The target is SirA, the sporulation inhibitor of replication protein from Terrilactibacillus.

Target sequence: MSCYRGWVSLRQYIIYLIEEEISKHYFGKERKLYEFFLEAKLDHQPRMKQLIQKQMDYIVRPISYSEISKTLQRHCRCLSHANMFTLNCSKGTSSAKIMIKDKEIKLLSKGHYDAEATFLEILRQYDKHFFAIDYISHQFGWLNPIKDAYYITQ

Starting minibinder sequence: GPVFTGGLYFEYRGRRYVLLLPAKSAVLATLLHINLMKLAERTGSAAHARKADEVYDAFLNGDEVTIDDEELEVIERALRANDVPFRIVELP

Computed backbone of the complex, before any changes:
């Protein structure tokens, strides 16, 4: 494997906005949710692709570009280009790019963690049900790892 | 005809069966798990919630699980609603 781009350390997260009921069911069971997304991204036969699409539609909420864009611009000085926002921190020792799609957010981060932490905190404050995955390092989890204690049926 | 390479071994009303499924996959395991968690929520049952985890694990590991009337009904409905081919075969 070779890299000609001069990137020393590049991190990539795929971030999904999870339906509230599914978030409730899978809090504390994050590996099961991760394994679903991991298998769902593989190549499948047509029948399985149809099932996966139905499950994705059930599990994942669409992300409002207009709302996320406004939230990002309100809370940080990021540069906007199309559906991508770029943040550079600490004289360029930390940089991150966030791309907003209908059903997922892609976050690319280089260097120190300041820029990515800024984007992640903005997302966490916006909605409690973002689930982030780094498929290369097999890391995953809720951006908001604290379960709200509601006694709806008690 | 459909090819079945996955199976959930289960005991139901004192008899042993296998639920034949198209593959041993996390996608199918999640389908079963989600629907059993819905059952647990409707019934307020910690036992059904634990069974959802047991079914998920048993399906992927090839272990046997005991299921009740409601759990079997939920599983069959979930598979039919999602056009997943399946067969239930009684074991000797």
């Amino acid at each position: 494997m070779s890299c000609y781009r001069g990137w020393v350390s590049l991190r990539q997260y795929i971030i999904y906005l999870i339906e509230e009921e599914i978030s409730k069911h899978y809090f504390g069971k994050e590996r099961k949710l991760y394994e679903f997304f991991l298998e769902a991204k593989l190549d499948h036969q047509p029948r399985m692709k149809q099932l996966i699409q139905k499950q994705m539609d059930y599990i994942v909420r669409p992300i409002s570009y207009s709302e996320i864009s406004k939230t990002l611009q309100r809370h940080c000085r990021c540069l906007s280009h199309a559906n991508m926002f770029t943040l550079n921190c600490s004289k360029g020792t930390s940089s991150a790019k966030i791309m907003i799609k209908d059903k997922e957010i892609k976050l690319l981060s280089k260097g120190h963690y300041d820029a990515e932490a800024t984007f992640l905190e903005i997302l966490r404050q916006y909605d409690k049900h973002f689930f982030a995955i780094d498929y290369i390092s097999h890391q995953f989890g809720w951006l908001n790892p604290i379960k709200d204690a509601y006694y709806i049926t008690q | 005809g459909p090819v079945f390479t996955g199976g959930l071994y289960f005991e139901y009303r004192g008899r042993r069966y296998v639920l034949l499924l198209p593959a041993k996959s996390a996608v199918l395991a999640t389908l079963l798990h989600i629907n059993l968690m819905k059952l647990a929520e409707r019934t307020g049952s910690a036992a059904h919630a634990r069974k959802a985890d047991e079914v998920y694990d048993a399906f992927l590991n090839g272990d046997e699980v005991t299921i009740d009337d409601e759990e079997l009904e939920v599983i069959e409905r979930a598979l039919r609603a999602n056009d997943v081919p399946f067969r239930i075969v009684e074991l000797p």

None of these binders has been made or tested; every structure and binding outcome is a prediction.

## Mutant 1

Suppose we swap Ile34→Val/Lys38→Met into the binder's first helix. Would that be an upgrade for binding? No, the prediction is a downgrade. The shorter valine still meets the target's Tyr26 and Tyr58 but no longer reaches Ile59. Methionine lies against Tyr58 without the hydrogen bond that lysine makes. Either loss could matter, and the starting design remains the current lead.

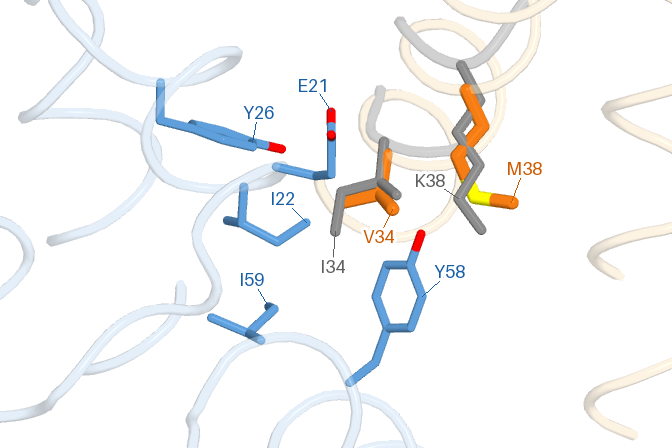
Ile34→Val/Lys38→Met near target Tyr26, Tyr58 and Ile59, with old side chains gray, new ones orange and target residues blue. These views use one predicted model apiece and draw its polar contacts as dashes; the description keeps to bonds found in a majority of the models.

## Mutant 2

So if I introduce Leu28→Met/Met37→Ser/Tyr56→Glu, does binding go down? Yes, it is predicted to drop. Position 28 keeps its contact with target Met48, but the small Ser37 loses target His25. In the second helix, Glu56 trades tyrosine's contact with target Lys32 for hydrogen bonds to His25 and Tyr26, while the binder's His33 lets go of Tyr26. The new bonds apparently do not repay the losses.

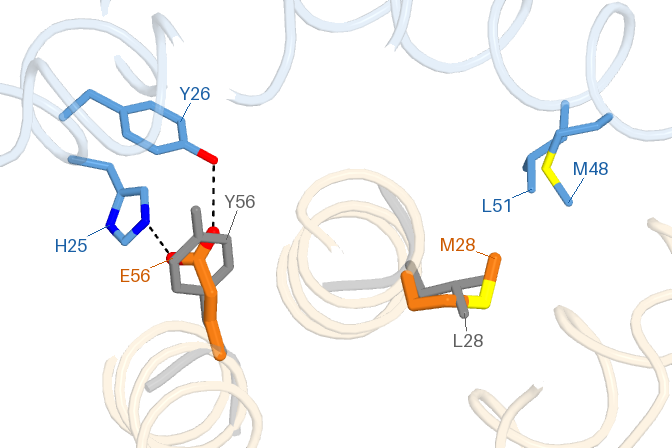
Tyr56→Glu and Leu28→Met near target His25, Tyr26, Met48 and Leu51, with the old binder laid onto the new pose.

## Mutant 3

Might the Ala23→Arg mutant be expected to bind more poorly? No, it is expected to bind better. Alanine, in the loop before the first helix, makes no lasting contact. Arginine reaches across to form salt bridges with the target's Glu39 and Asp43, hydrogen-bonds to Gln45 and rests against Met48. A long, positive side chain seems well suited to this acidic patch, and the mutant becomes the current lead.

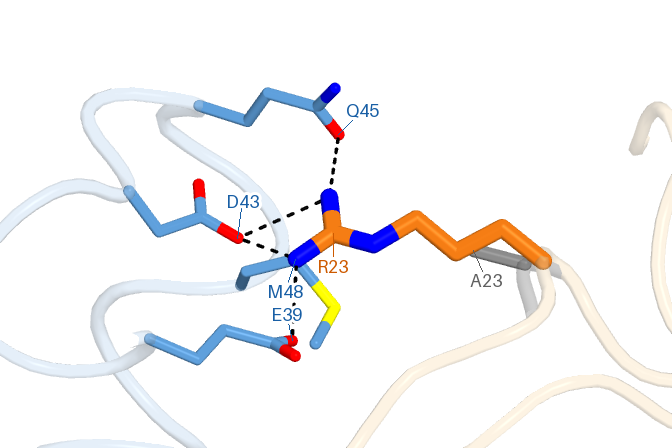
Ala23→Arg beside target Glu39, Asp43, Gln45 and Met48.

## Mutant 4

Is there any binding benefit from Leu31→Met/Tyr56→Arg? The prediction is no benefit and no harm. Met31, in the first helix, makes fuller contact with target Leu51. Arg56 leaves target Lys32 for Tyr26 and a hydrogen bond to the backbone of His25. But the binder shifts, and its Arg23 loses target Asp43 and Met48. Gains and losses may cancel, and we keep neither change.

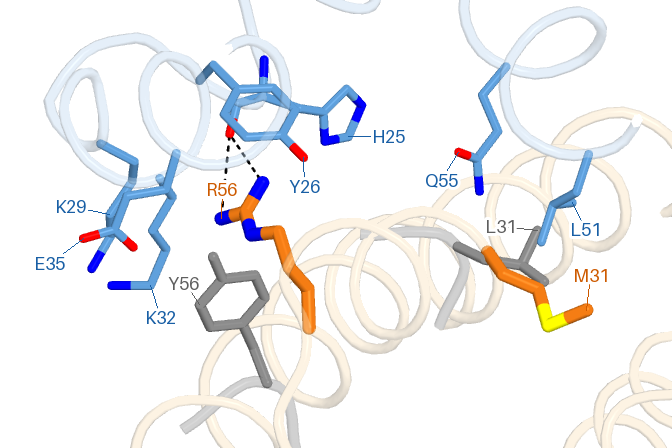
Tyr56→Arg and Leu31→Met among target His25, Tyr26, Lys32, Leu51 and Gln55.

## Mutant 5

Would one expect Leu28→Ile/His48→Arg to bind less well than the current lead? No, better binding is predicted. Leu28 only grazes the target's Met48 and Leu51, whereas isoleucine settles against Met48. The backbone of binder Pro22 also gains a hydrogen bond to target Arg47. The binder's own position 48, in the second helix, has no stable partner before or after. Ile28 is thus the likelier cause, though it is not tested alone. Both changes carry forward.

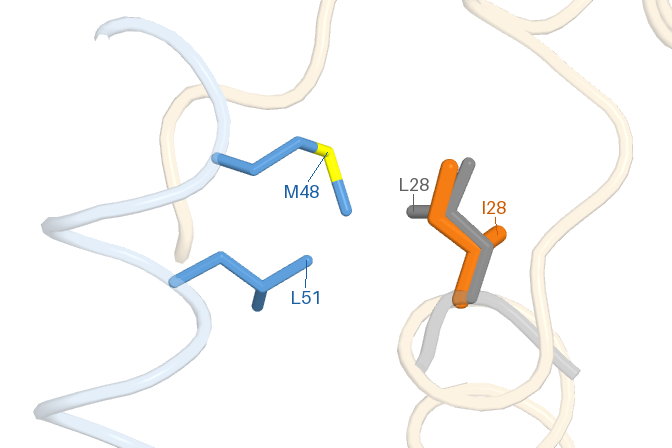
Leu28→Ile beside target Met48 and Leu51.

## Mutant 6

Suppose someone puts in Val27→Ile/Asp57→Gln/Val84→Ile. Is that an upgrade? No, it is a large predicted downgrade. Val27, early in the first helix, sits among the target's Phe36, Glu39, Met48, Leu51 and Ile52. Isoleucine keeps these neighbors and adds Ala40, yet binder Arg23 loses target Asp43 and Gln45, perhaps because the extra bulk disturbs the fit. Gln57 also gives up a salt bridge to target Lys32, and the loop residue Ile84 only brushes Leu51, so we cannot single out one change.

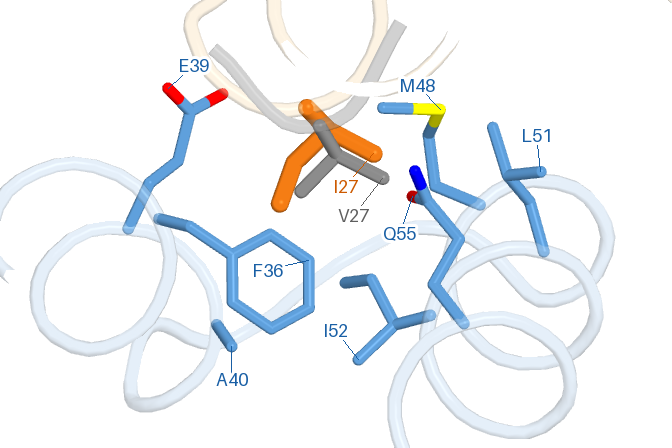
Val27→Ile among target Phe36, Glu39, Ala40, Met48, Leu51 and Ile52.

## Mutant 7

If I introduce Leu20→Gly/Arg42→Lys/Asp83→Glu, does binding go down? No, predicted binding goes up. Position 20, on a strand, and position 42, in the first helix, have no lasting hold on the target with either residue. In a loop, Asp83 skims target Lys54, and glutamate skims Gln50 as well. These contacts do not explain the gain, but all three changes join the current lead.

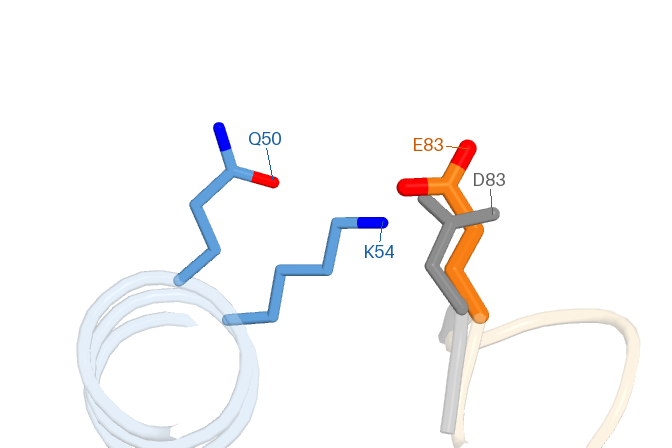
Asp83→Glu near target Gln50 and Lys54.

## Mutant 8

Might we expect Thr30→Tyr/Ile34→Arg/Asn82→Tyr to bind more poorly? Yes, far poorer binding is expected. Both tyrosines, in the first and third helices, touch more of the target than the residues they replace. Arg34, however, gives up the target's Ile22 and Ile59. The binder shifts, its Ile28 leaves target Met48, and its Lys38 loses the hydrogen bond to target Tyr58. Added bulk, along with a charge in a hydrophobic patch, plausibly unseats the helix.

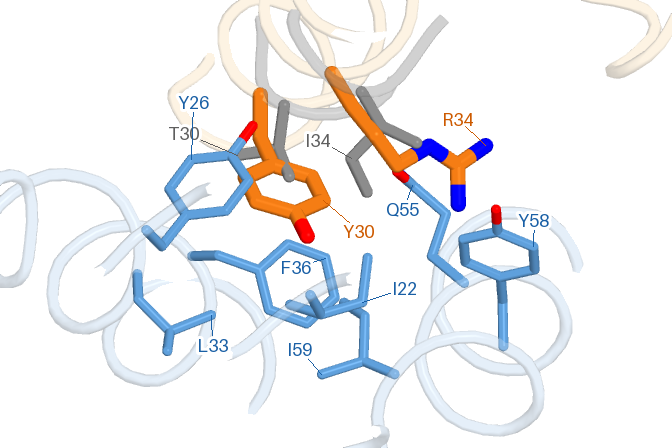
Thr30→Tyr and Ile34→Arg among target Ile22, Tyr26, Leu33, Phe36, Tyr58 and Ile59.

## Mutant 9

Any binding benefit from Val27→Trp? None; it is a major predicted liability. Tryptophan reaches the same hydrophobic target residues as valine and even hydrogen-bonds to Gln55. Around it, though, the binder's Ile28, Leu31 and Asn82 lose the target's Met48, Gln55 and Leu51, respectively. Here a single change is responsible, and the likely reason is that the large ring props the surfaces apart.

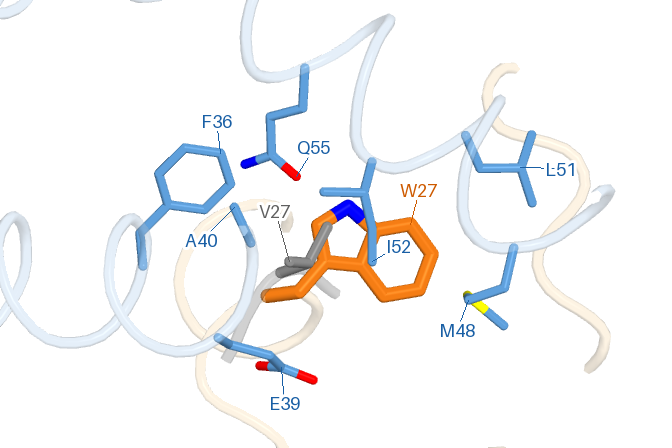
Val27→Trp among target Phe36, Met48, Leu51, Ile52 and Gln55.

## Mutant 10

Would Arg23→His/Asp53→Arg be expected to bind less well than the current lead? Yes, much weaker binding is predicted. The mutant cannot be placed reliably on the target, so we reason from the old contacts. Histidine, shorter and mostly neutral, is unlikely to keep the salt bridge to target Glu39. Asp53, in the second helix, pairs with target Lys29, which arginine would probably repel.

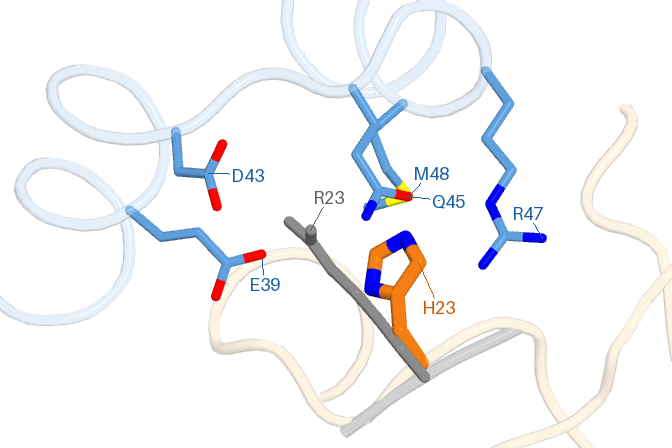
Arg23→His near target Glu39, Asp43 and Met48, with the mutant laid onto the earlier design's pose.

## Mutant 11

Suppose we try Arg23→Asp/His33→Met. Would binding get an upgrade? No, it is modelled as a downgrade. Aspartate loses the salt bridge to target Glu39 and hardly reaches Met48, while binder Ser25 and Ala26 lose their hydrogen bonds to Glu39. Repulsion between the acids may be at work. In the first helix, Met33 stays against target Tyr26 but lacks histidine's hydrogen bond to it and its contact with Lys32, so both changes are suspects.

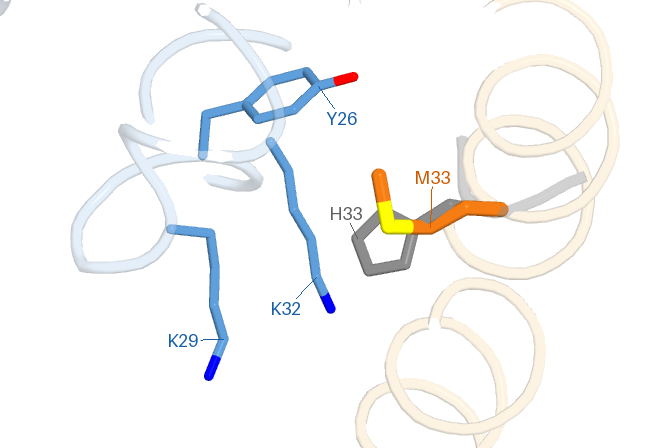
His33→Met beside target Tyr26, Lys29 and Lys32.

## Mutant 12

So if I make Ser25→Phe/Ala26→Leu, does binding fall? Yes, it is predicted to fall sharply, and no trustworthy bound arrangement emerges. In the current lead these small residues sit where the first helix begins, and both hydrogen-bond to target Glu39, Ala26 through its backbone. Phenylalanine lacks serine's hydroxyl, and two larger side chains may well crowd this close approach.

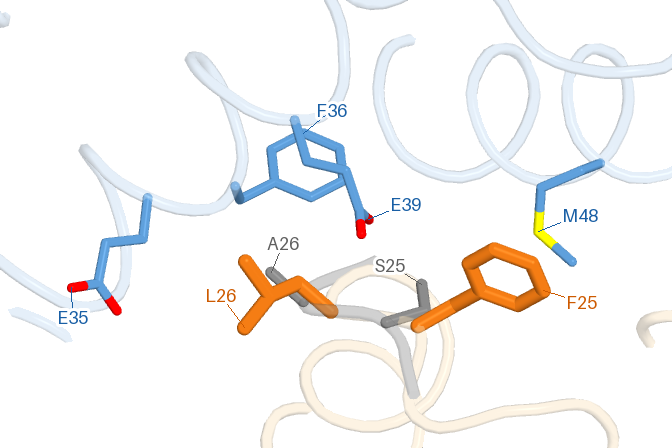
Ser25→Phe/Ala26→Leu near target Glu35, Phe36, Glu39 and Met48.

## Mutant 13

Might Arg23→Tyr/Val27→Trp/Ile34→Leu be expected to bind more poorly? Yes, much poorer binding is expected. The modelled complex is too uncertain for us to read new contacts. Tyrosine cannot replace arginine's salt bridge to target Glu39, and leucine reshapes the side chain facing target Ile22, Tyr26, Tyr58 and Ile59. Trp27 already fares badly alone and could account for the result, so we learn little about the other two.

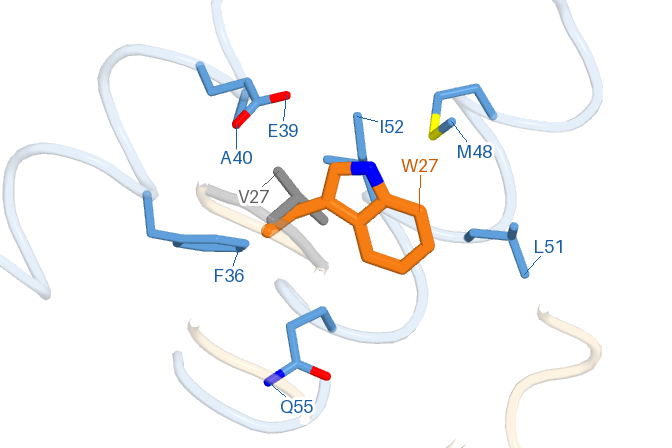
Val27→Trp with target Phe36, Glu39, Met48, Leu51 and Ile52.

## Mutant 14

Does Leu31→Met/Met37→Lys/Glu41→Gln bring any binding benefit? None; these first-helix changes are a predicted liability. Met31 meets target Gln55 just as leucine does. Lys37 stays against target His25 but brings a positive charge close to target Lys29, and position 41 moves its hydrogen bond from His25 to Glu21. The repulsion is a plausible cause, though the exchanged bond may contribute.

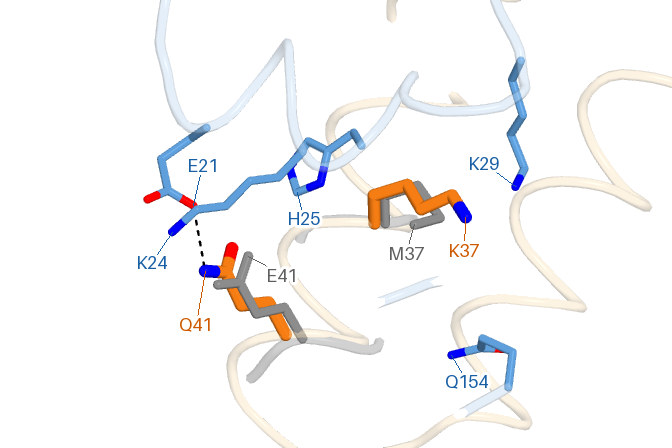
Met37→Lys and Glu41→Gln near target Glu21, Lys24, His25 and Lys29.

## Mutant 15

Would one expect Leu31→Val/Met37→Phe to bind less well than the current lead? No, comparable binding is predicted. Val31 still meets target Gln55, Phe37 still lies against target His25, and binder Asn82 gains a hydrogen bond to Gln55. Both positions appear to accept another hydrophobic side chain, but with no clear gain the current lead stands.

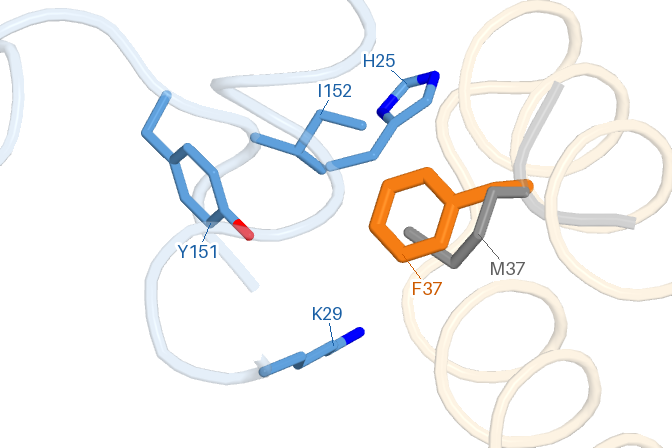
Met37→Phe near target His25, Lys29, Tyr151 and Ile152.

## Mutant 16

Suppose someone swaps in Ala26→Pro. Would that be an upgrade? No, the computed result is a downgrade. Proline touches the target's Glu35 and Glu39 as alanine does, but its backbone nitrogen has no hydrogen to donate. The backbone hydrogen bond to Glu39 disappears, which probably explains the loss.

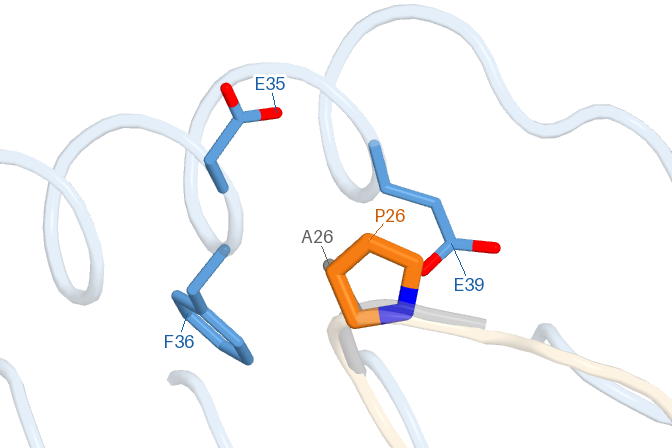
Ala26→Pro beside target Glu35, Phe36 and Glu39.

## Mutant 17

And if I introduce Met37→Phe/Asn82→His, does binding go down? Yes, predicted binding drops. Phe37 keeps target His25, and His82 keeps target Leu51 while adding Lys54, but binder Glu41 loses its hydrogen bond to His25. Since Phe37 is tolerated alongside Val31, suspicion leans toward His82, though neither change is tested alone.

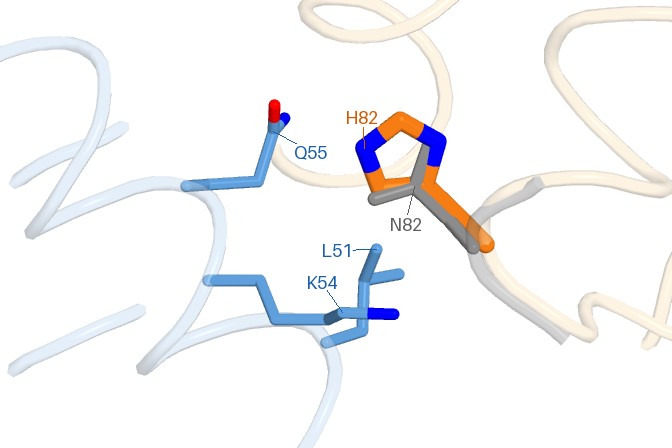
Asn82→His near target Leu51, Lys54 and Gln55.

## What SirA wants from a binder

The best design is mutant 7, which is predicted to bind far better than the start. It carries Leu20→Gly/Ala23→Arg/Leu28→Ile/Arg42→Lys/His48→Arg/Asp83→Glu.

Final sequence: GPVFTGGLYFEYRGRRYVLGLPRKSAVIATLLHINLMKLAEKTGSAARARKADEVYDAFLNGDEVTIDDEELEVIERALRANEVPFRIVELP

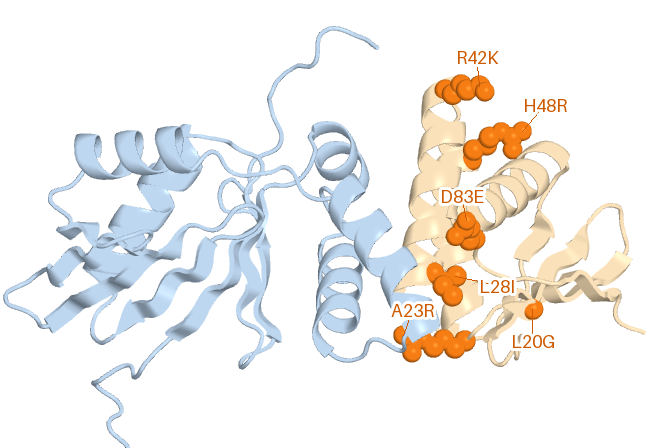
The whole final complex, with the target pale blue, the binder pale orange and side chains that differ from the start as orange spheres.

The predictions favor a binder that gathers polar partners around the target's Glu39: arginine at 23, a small hydrogen-bonding serine at 25, and alanine at 26 with its backbone NH available. Arg23 is the only change predicted to help on its own.

Along the first helix, they favor hydrophobic side chains of modest size: Val27 among target Phe36, Met48, Leu51 and Ile52, Ile28 against Met48, and Ile34 among target Ile22, Tyr26, Tyr58 and Ile59. Binder positions 31 and 37 seem more forgiving of hydrophobic replacements. Around this core, the favored design keeps hydrogen bonds from its His33, Lys38 and Glu41 to target Tyr26, Tyr58 and His25, respectively, and a salt bridge from its Asp53 to target Lys29, though these residues are only ever changed along with others.

The predictions argue most directly against tryptophan at binder position 27 and proline at 26. The combined changes also suggest avoiding extra bulk at 25, 26, 27 and 30, an acid at 23, and positive charge at 34, 37 or 53. A larger side chain may touch more of SirA, but the predictions tend to favor one that leaves its neighbors' contacts intact.